# Reshaping a nanobody's CDR3 against an Algibacter DUF306 protein

The target was a DUF306 domain-containing protein from Algibacter, possibly just one domain of it.

Target sequence: MKILSTLLFAMLVITSCGNKPNAEKLSGEFHIISLDQNSELPKNLTITFDAETKKISGFSGCNNFFGSFTVTDGVLQFGQMGSTRKMCAGDANKIETEMLQMLSKVNTFSFENDTLNLKVDDAILLKAKK

Starting nanobody: QVQLQESGGGLVQAGGSLRLSCAASGGYSSLKYMAWFRQAPGKAREFAAGINKDGSSTDYEDSVKGRFTISRDNAKNTMYLQMNSLKPEDTAVYYCAAALIDLPSLRGHPKVYDYWGKGTQVTVSS

Modelled complex:
Amino acid sequence: MKILSTLLFAMLVITSCGNKPNAEKLSGEFHIISLDQNSELPKNLTITFDAETKKISGFSGCNNFFGSFTVTDGVLQFGQMGSTRKMCAGDANKIETEMLQMLSKVNTFSFENDTLNLKVDDAILLKAKK
Amino acid sequence: QVQLQESGGGLVQAGGSLRLSCAASGGYSSLKYMAWFRQAPGKAREFAAGINKDGSSTDYEDSVKGRFTISRDNAKNTMYLQMNSLKPEDTAVYYCAAALIDLPSLRGHPKVYDYWGKGTQVTVSS
């Protein structure tokens, strides 16, 4: 009776440990599969993480964009972004504006299998896959 | 450089009405979603009501639904909150907030809003 109760208590303590996001997986090219809950997107939206230089680059629907990122204890922040200056039709401009505005609000991330979730607190802003 | 200024707050008896205004300057046409948040003493800032640019979509926090009506006059660069049947628990500082993008699943999340007013006090006495 005593030994069984002690084992149950120890197992409950072990299961209460939290996990930090896997920052080492922030590397390489990801294809955007949703912005907010919108999954009807151009297929060529991307964000690429260079884990060695802490740089990002990608395509946001009209222009290529570039910037930096930091990751500390699961906190992900993007630096100020630059872009090429091409002018596009209305839908491409709208998607670019939305994607870049969402990236500017990111402060955390998570992985669900191979799906990267870029988040503000616990809320998913966008999802991406390799 | 959008600036938001609330007005219309004050002291009102329970059961009374107030109308809040939020005047925007410096880029109103770029604001895709606008909202009222409120903060009661000692509590977190909470979403109360929100409206998209053309007024076709509105959202209300459950405790104000049916009593509050949000509206937007784009010709006057102003958002309004009509507050009827006010209760003591509606006592709070009310903040105008505006976002450059409309994220329908995140309209209640304060961190998606790009601009904030300084707030206006609403006090509902019993």

The site on the target comprised a helical face (Thr97, Glu98, Gln101, Met102, Lys105), strand residues (Asn107, Val120, Ala123, Ile124, Leu125) and loop residues (Asp36, Gln37, Asp121). Each chain is numbered sequentially, without an antibody scheme.

All structures and shifts in binding came from computation, not experiment. Each trial changed the binder's CDR3 loop, starting from the best design so far, called the current lead.

## Trial 1: Ser105→Arg/Val112→Ser

Binder Ser105 hydrogen-bonded to target Asp36 and rested against Gln37, while binder Val112 touched target Lys105. From what the model said, Ser105→Arg/Val112→Ser likely diminished binding, and it was dropped. No reliable pose emerged. Arginine may have crowded the target loop, or serine may have given up useful nonpolar contact.

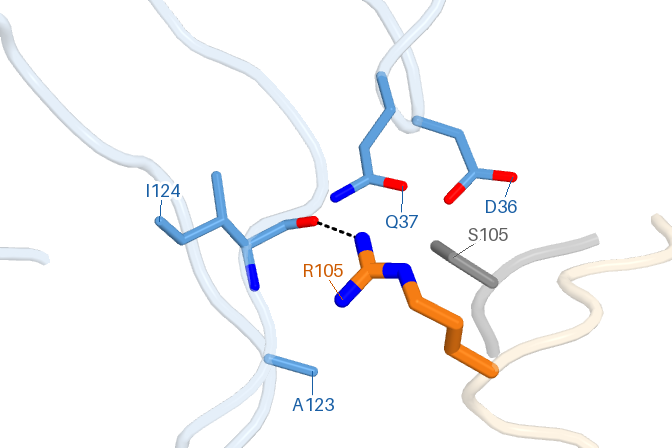
Ser105→Arg near target Asp36 and Gln37, with the old side chain gray, the new one orange and target residues blue. Dashes in these pictures mark polar contacts in a single prediction; some don't hold up in repeat predictions, and the text doesn't count them.

## Trial 2: Leu103→Gly/Leu106→Tyr

Binder Leu103 lay against target Asp36 and Met102, and Leu106 against target Ala123 and Leu125. According to the prediction, the Leu103→Gly/Leu106→Tyr variant bound worse than the current lead.

Gly103 only grazed target Asp36, while Tyr106 met Asp36 and Leu125. Contacts shifted elsewhere too, with binder Ile101 leaving target Glu98. Removing the side chain that covered target Met102 plausibly contributed.

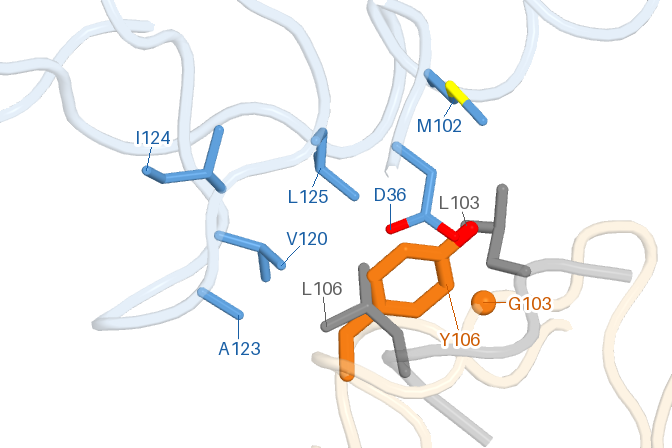
Leu103→Gly/Leu106→Tyr with target Asp36, Met102, Ala123 and Leu125.

## Trial 3: Leu103→Tyr

An aromatic ring replaced the leucine touching target Asp36 and Met102. Given Leu103→Tyr, predicted binding dropped, so leucine stayed. The variant could not be placed with confidence, but a broad, rigid ring may have fitted poorly between the target's loop and helix.

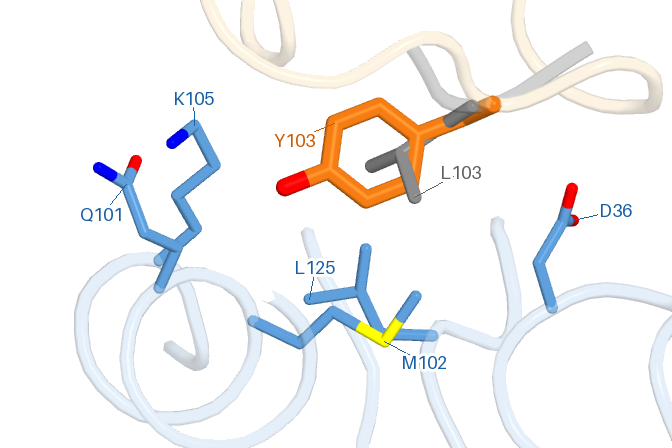
Leu103→Tyr with target Asp36, Met102 and Lys105.

## Trial 4: Leu106→Tyr/His109→Arg

Binder Leu106 contacted target Ala123 and Leu125, and His109 contacted target Val120 and Asp121. After Leu106→Tyr/His109→Arg, the binder showed a large loss in computed affinity relative to the current lead. Without a dependable pose, excess bulk against the target's strands was only a guess, and neither change could be singled out.

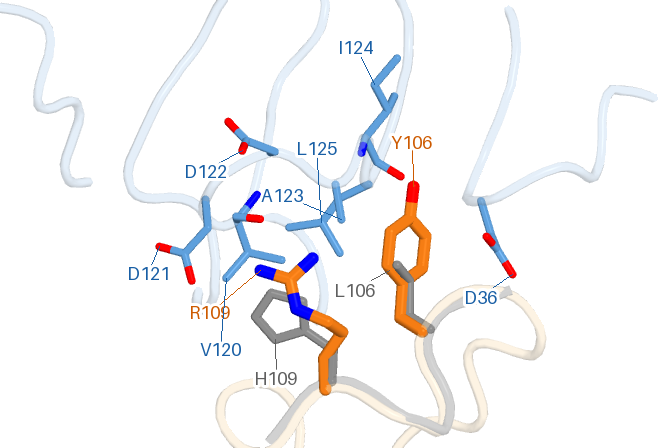
Leu106→Tyr/His109→Arg laid onto the earlier design's pose, near target Val120, Asp121, Ala123 and Leu125.

## Trial 5: Leu103→Met

The leucine against target Asp36 and Met102 became a longer, unbranched residue. The model indicated that Leu103→Met likely enhanced binding, and this variant became the current lead.

Met103 kept both contacts and also reached target Lys105 and Leu125, while binder Ile101 gained contact with target Met102. A flexible nonpolar chain probably followed this surface in a way that glycine and tyrosine could not.

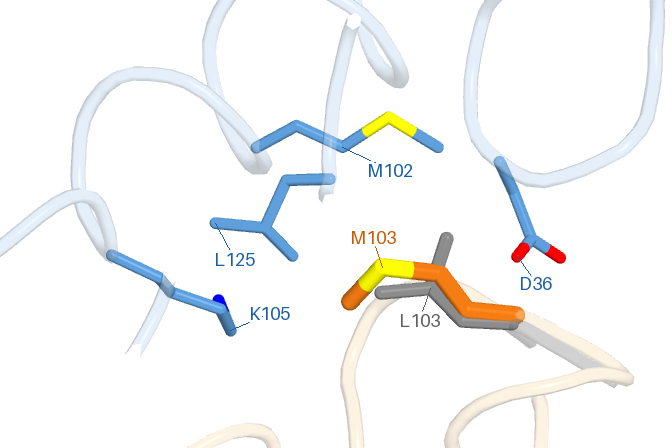
Leu103→Met with target Asp36, Met102, Lys105 and Leu125.

## Trial 6: Lys111→Asp

Binder Lys111 lay along target Val120 and formed a salt bridge with Asp121. The Lys111→Asp variant was predicted to bind far worse than the current lead. Its pose was uncertain, but reversing the charge probably turned attraction to target Asp121 into repulsion.

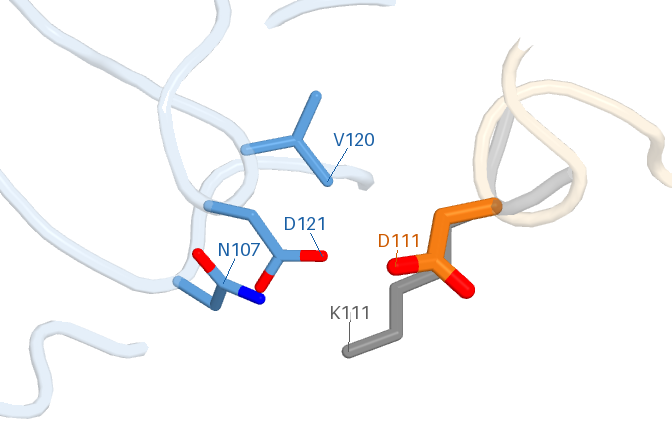
Lys111→Asp with target Asn107, Val120 and Asp121.

## Trial 7: Leu106→Asp

Binder Leu106 covered the nonpolar target residues Ala123 and Leu125. With Leu106→Asp, modelled binding fell sharply, and the change was discarded. No trustworthy pose was found. A carboxylate is costly to bury against nonpolar groups, and nearby target Asp36 may also have repelled it.

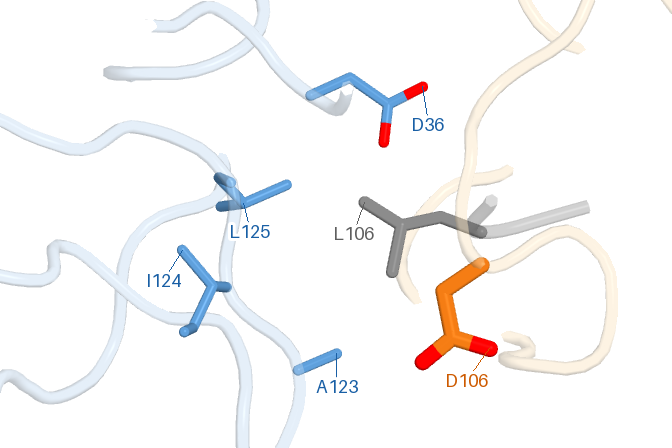
Leu106→Asp laid onto the earlier design's pose, near target Asp36, Ala123 and Leu125.

## Trial 8: Ile101→Val/Asp114→Met

Binder Ile101 sat on target Glu98, Gln101 and Met102, and Asp114 formed a salt bridge with target Lys105. After Ile101→Val/Asp114→Met, expected affinity lay far below that of the current lead. The bound arrangement was unresolved. Valine has less reach and methionine cannot form a salt bridge, so either could have been responsible.

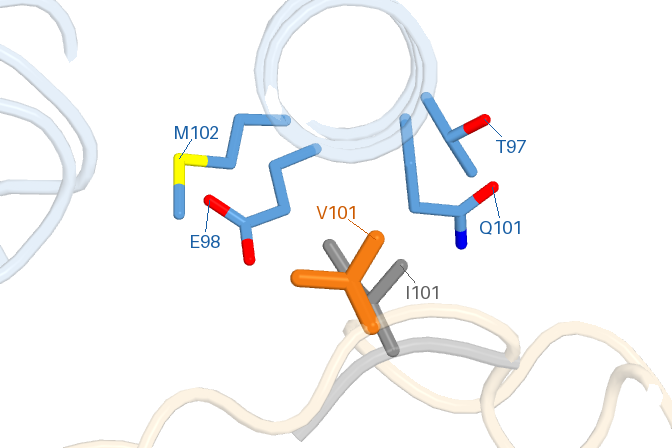
Ile101→Val with target Glu98, Gln101 and Met102.

## Trial 9: Ile101→Ser/Ser105→Asn

Binder Ile101 leaned on the target helix, while Ser105 hydrogen-bonded to target Asp36 through both backbone and side chain. By the model's account, Ile101→Ser/Ser105→Asn likely diminished binding greatly, and it was set aside. There was no firm pose to inspect. Lost nonpolar contact with the helix and disturbed hydrogen bonding were both plausible causes.

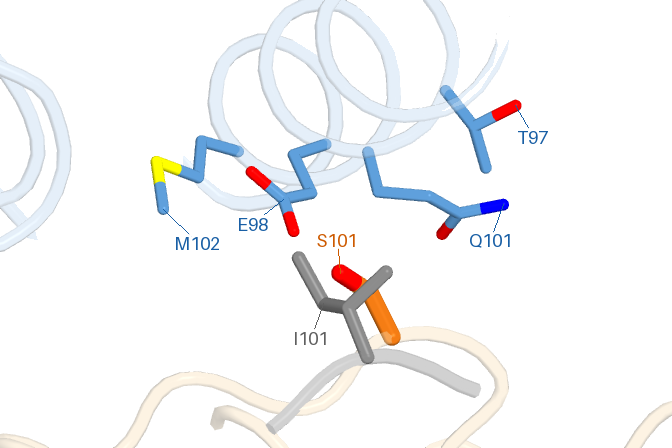
Ile101→Ser with target Glu98, Gln101 and Met102.

## Trial 10: Ala99→Leu/Asp102→Glu

Neither Ala99 nor Asp102 of the binder touched the target consistently. According to the prediction, the Ala99→Leu/Asp102→Glu variant bound better than the current lead, and both changes were carried forward alongside Met103.

Leu99 still made no lasting contact, and Glu102 only brushed target Asp36. Binder Val112 gained a backbone hydrogen bond to target Lys105, while Met103 lost target Asp36 and Leu125. The new side chains' own contacts did not explain the gain; they may have altered how CDR3 sat.

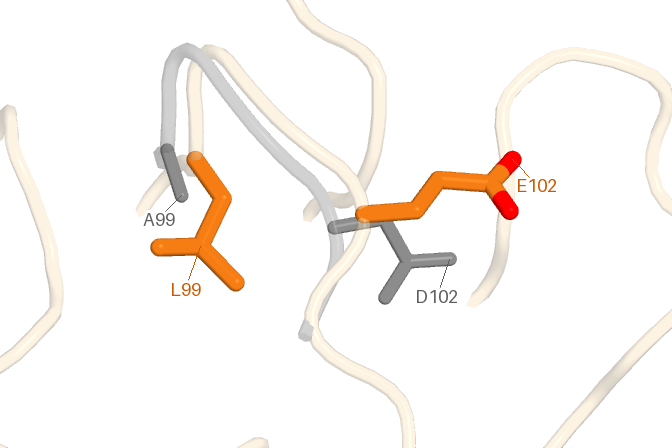
Ala99→Leu/Asp102→Glu, with no target residue close enough to be drawn.

## Trial 11: Met103→Leu/Leu106→Ser

Binder Met103 now touched target Met102 and Lys105, and Leu106 touched target Asp36, Ala123 and Leu125. Given Met103→Leu/Leu106→Ser, predicted binding rose, making this variant the current lead.

Leu103 contacted target Asp36, Met102 and Lys105. Ser106 hydrogen-bonded to Asp36 through both backbone and side chain, and binder Ser105 moved its side-chain hydrogen bond onto the Asp36 backbone. These polar contacts may have outweighed the lost nonpolar ones, although Ser106 was never tested alone.

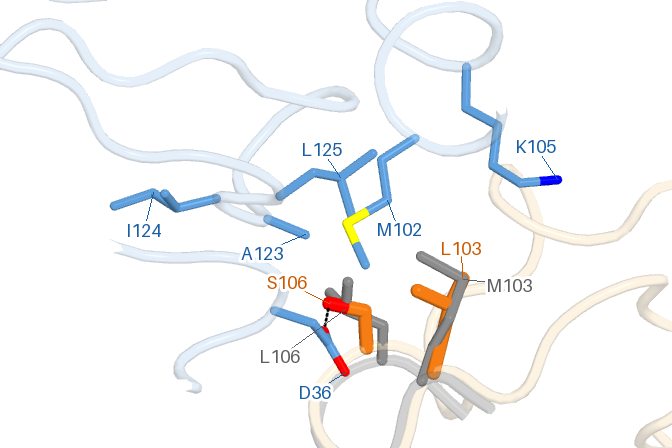
Met103→Leu/Leu106→Ser with target Asp36, Met102, Lys105 and Leu125.

## Trial 12: Pro104→Arg/Lys111→Ala

Binder Pro104 skimmed target Asp36, while Lys111 touched target Val120 and paired with Asp121. After Pro104→Arg/Lys111→Ala, the binder showed a loss in computed affinity relative to the current lead.

Arg104 made a backbone hydrogen bond to target Asp36, but binder Ser106 lost its bonds there, and Ala111 scarcely reached target Val120 and Asp121. New contacts, including a hydrogen bond from binder His109 to target Asp122, apparently could not replace the salt bridge and serine bonds.

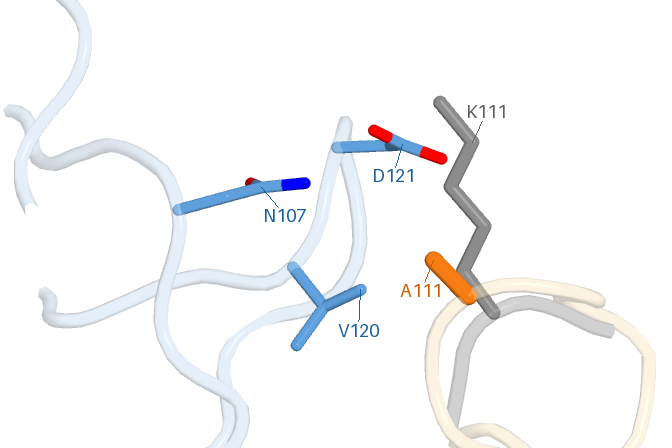
Lys111→Ala with target Asn107, Val120 and Asp121.

## Trial 13: Leu99→Ile/Ser105→Gly

Binder Leu99 lightly touched target Lys105, while binder Ser105 hydrogen-bonded to target Asp36 and nestled against Gln37. From what the model said, Leu99→Ile/Ser105→Gly likely weakened binding severely, and it was not kept.

Ile99 retained the faint contact. Gly105 kept only its backbone hydrogen bond to target Asp36, and binder Ser106 lost its own backbone bond there. The network around Asp36 had probably loosened.

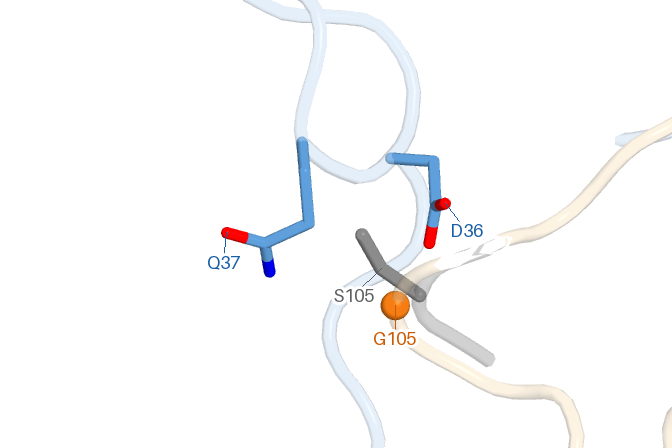
Ser105→Gly with target Asp36 and Gln37.

## Trial 14: Ser105→Gly

This trial changed only binder Ser105, the partner of target Asp36 and Gln37. The Ser105→Gly variant was predicted to bind worse than the current lead.

Glycine again kept just the backbone hydrogen bond, suggesting that serine's side chain mattered. The loss was milder than in trial 13, so Ile99 probably added harm there, perhaps because branching next to the backbone altered the loop's shape.

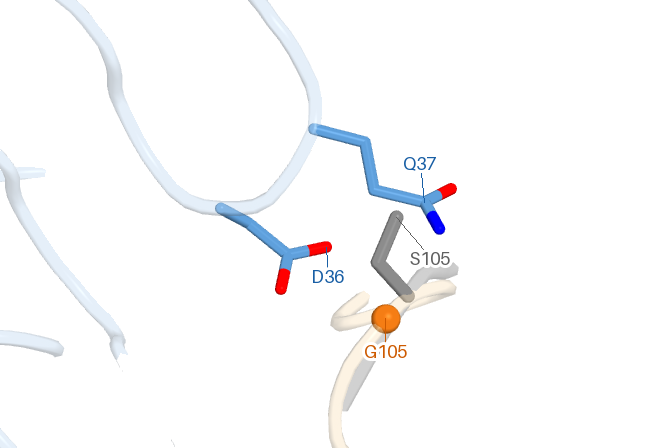
Ser105→Gly beside target Asp36 and Gln37.

## Trial 15: Leu103→Asn/Pro104→Tyr

Binder Leu103 lay against target Asp36, Met102 and Lys105, and Pro104 just reached Asp36. With Leu103→Asn/Pro104→Tyr, modelled binding dropped steeply, and the current lead stood.

Asn103 kept only a glancing contact with target Asp36. Tyr104 gained a backbone hydrogen bond to that residue, while binder Ser106 lost its own. A polar amide was probably a poor partner for target Met102, though removing proline may also have slackened the loop.

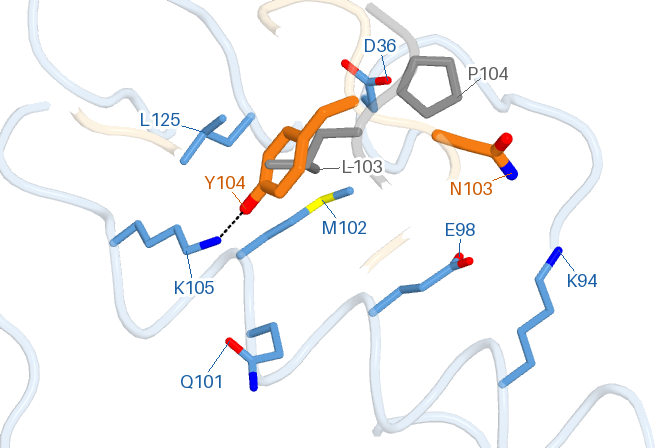
Leu103→Asn/Pro104→Tyr with target Asp36, Met102 and Lys105.

## The final design

The best design came from trial 11 and carried Ala99→Leu/Asp102→Glu/Leu106→Ser, with position 103 back at leucine. It was predicted to bind far better than the start, through a confidently modelled interface.

Final nanobody: QVQLQESGGGLVQAGGSLRLSCAASGGYSSLKYMAWFRQAPGKAREFAAGINKDGSSTDYEDSVKGRFTISRDNAKNTMYLQMNSLKPEDTAVYYCAALLIELPSSRGHPKVYDYWGKGTQVTVSS

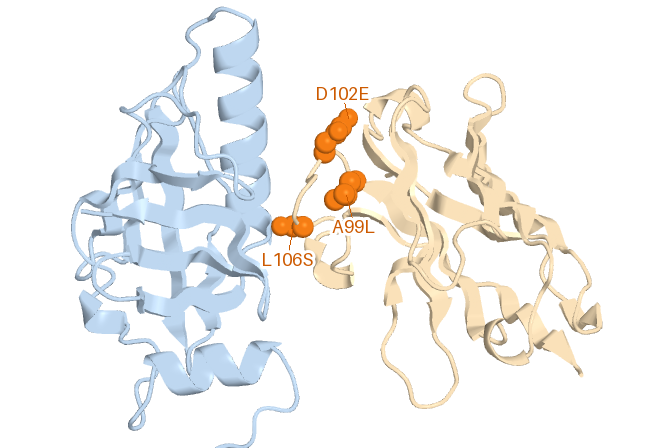
The whole final complex, with the target pale blue, the binder pale orange and side chains differing from the start as orange spheres.

## What this target wants from a binder

Against the target helix, the predictions favored nonpolar binder residues: isoleucine at 101 and leucine or methionine at 103. Around target Asp36, they favored small hydrogen-bonding serines at binder positions 105 and 106. They also supported keeping complementary charges, binder Lys111 with target Asp121 and binder Asp114 with target Lys105, with binder His109 and Val112 completing the interface. The binder pair Leu99 and Glu102 seemed to help indirectly.

Single changes to the binder argued against tyrosine at 103, glycine at 105 and aspartate at 106 or 111. Less certainly, paired changes argued against shrinking 101, glycine or asparagine at 103, bulky residues at 105 or 106, and replacing Pro104 or Asp114.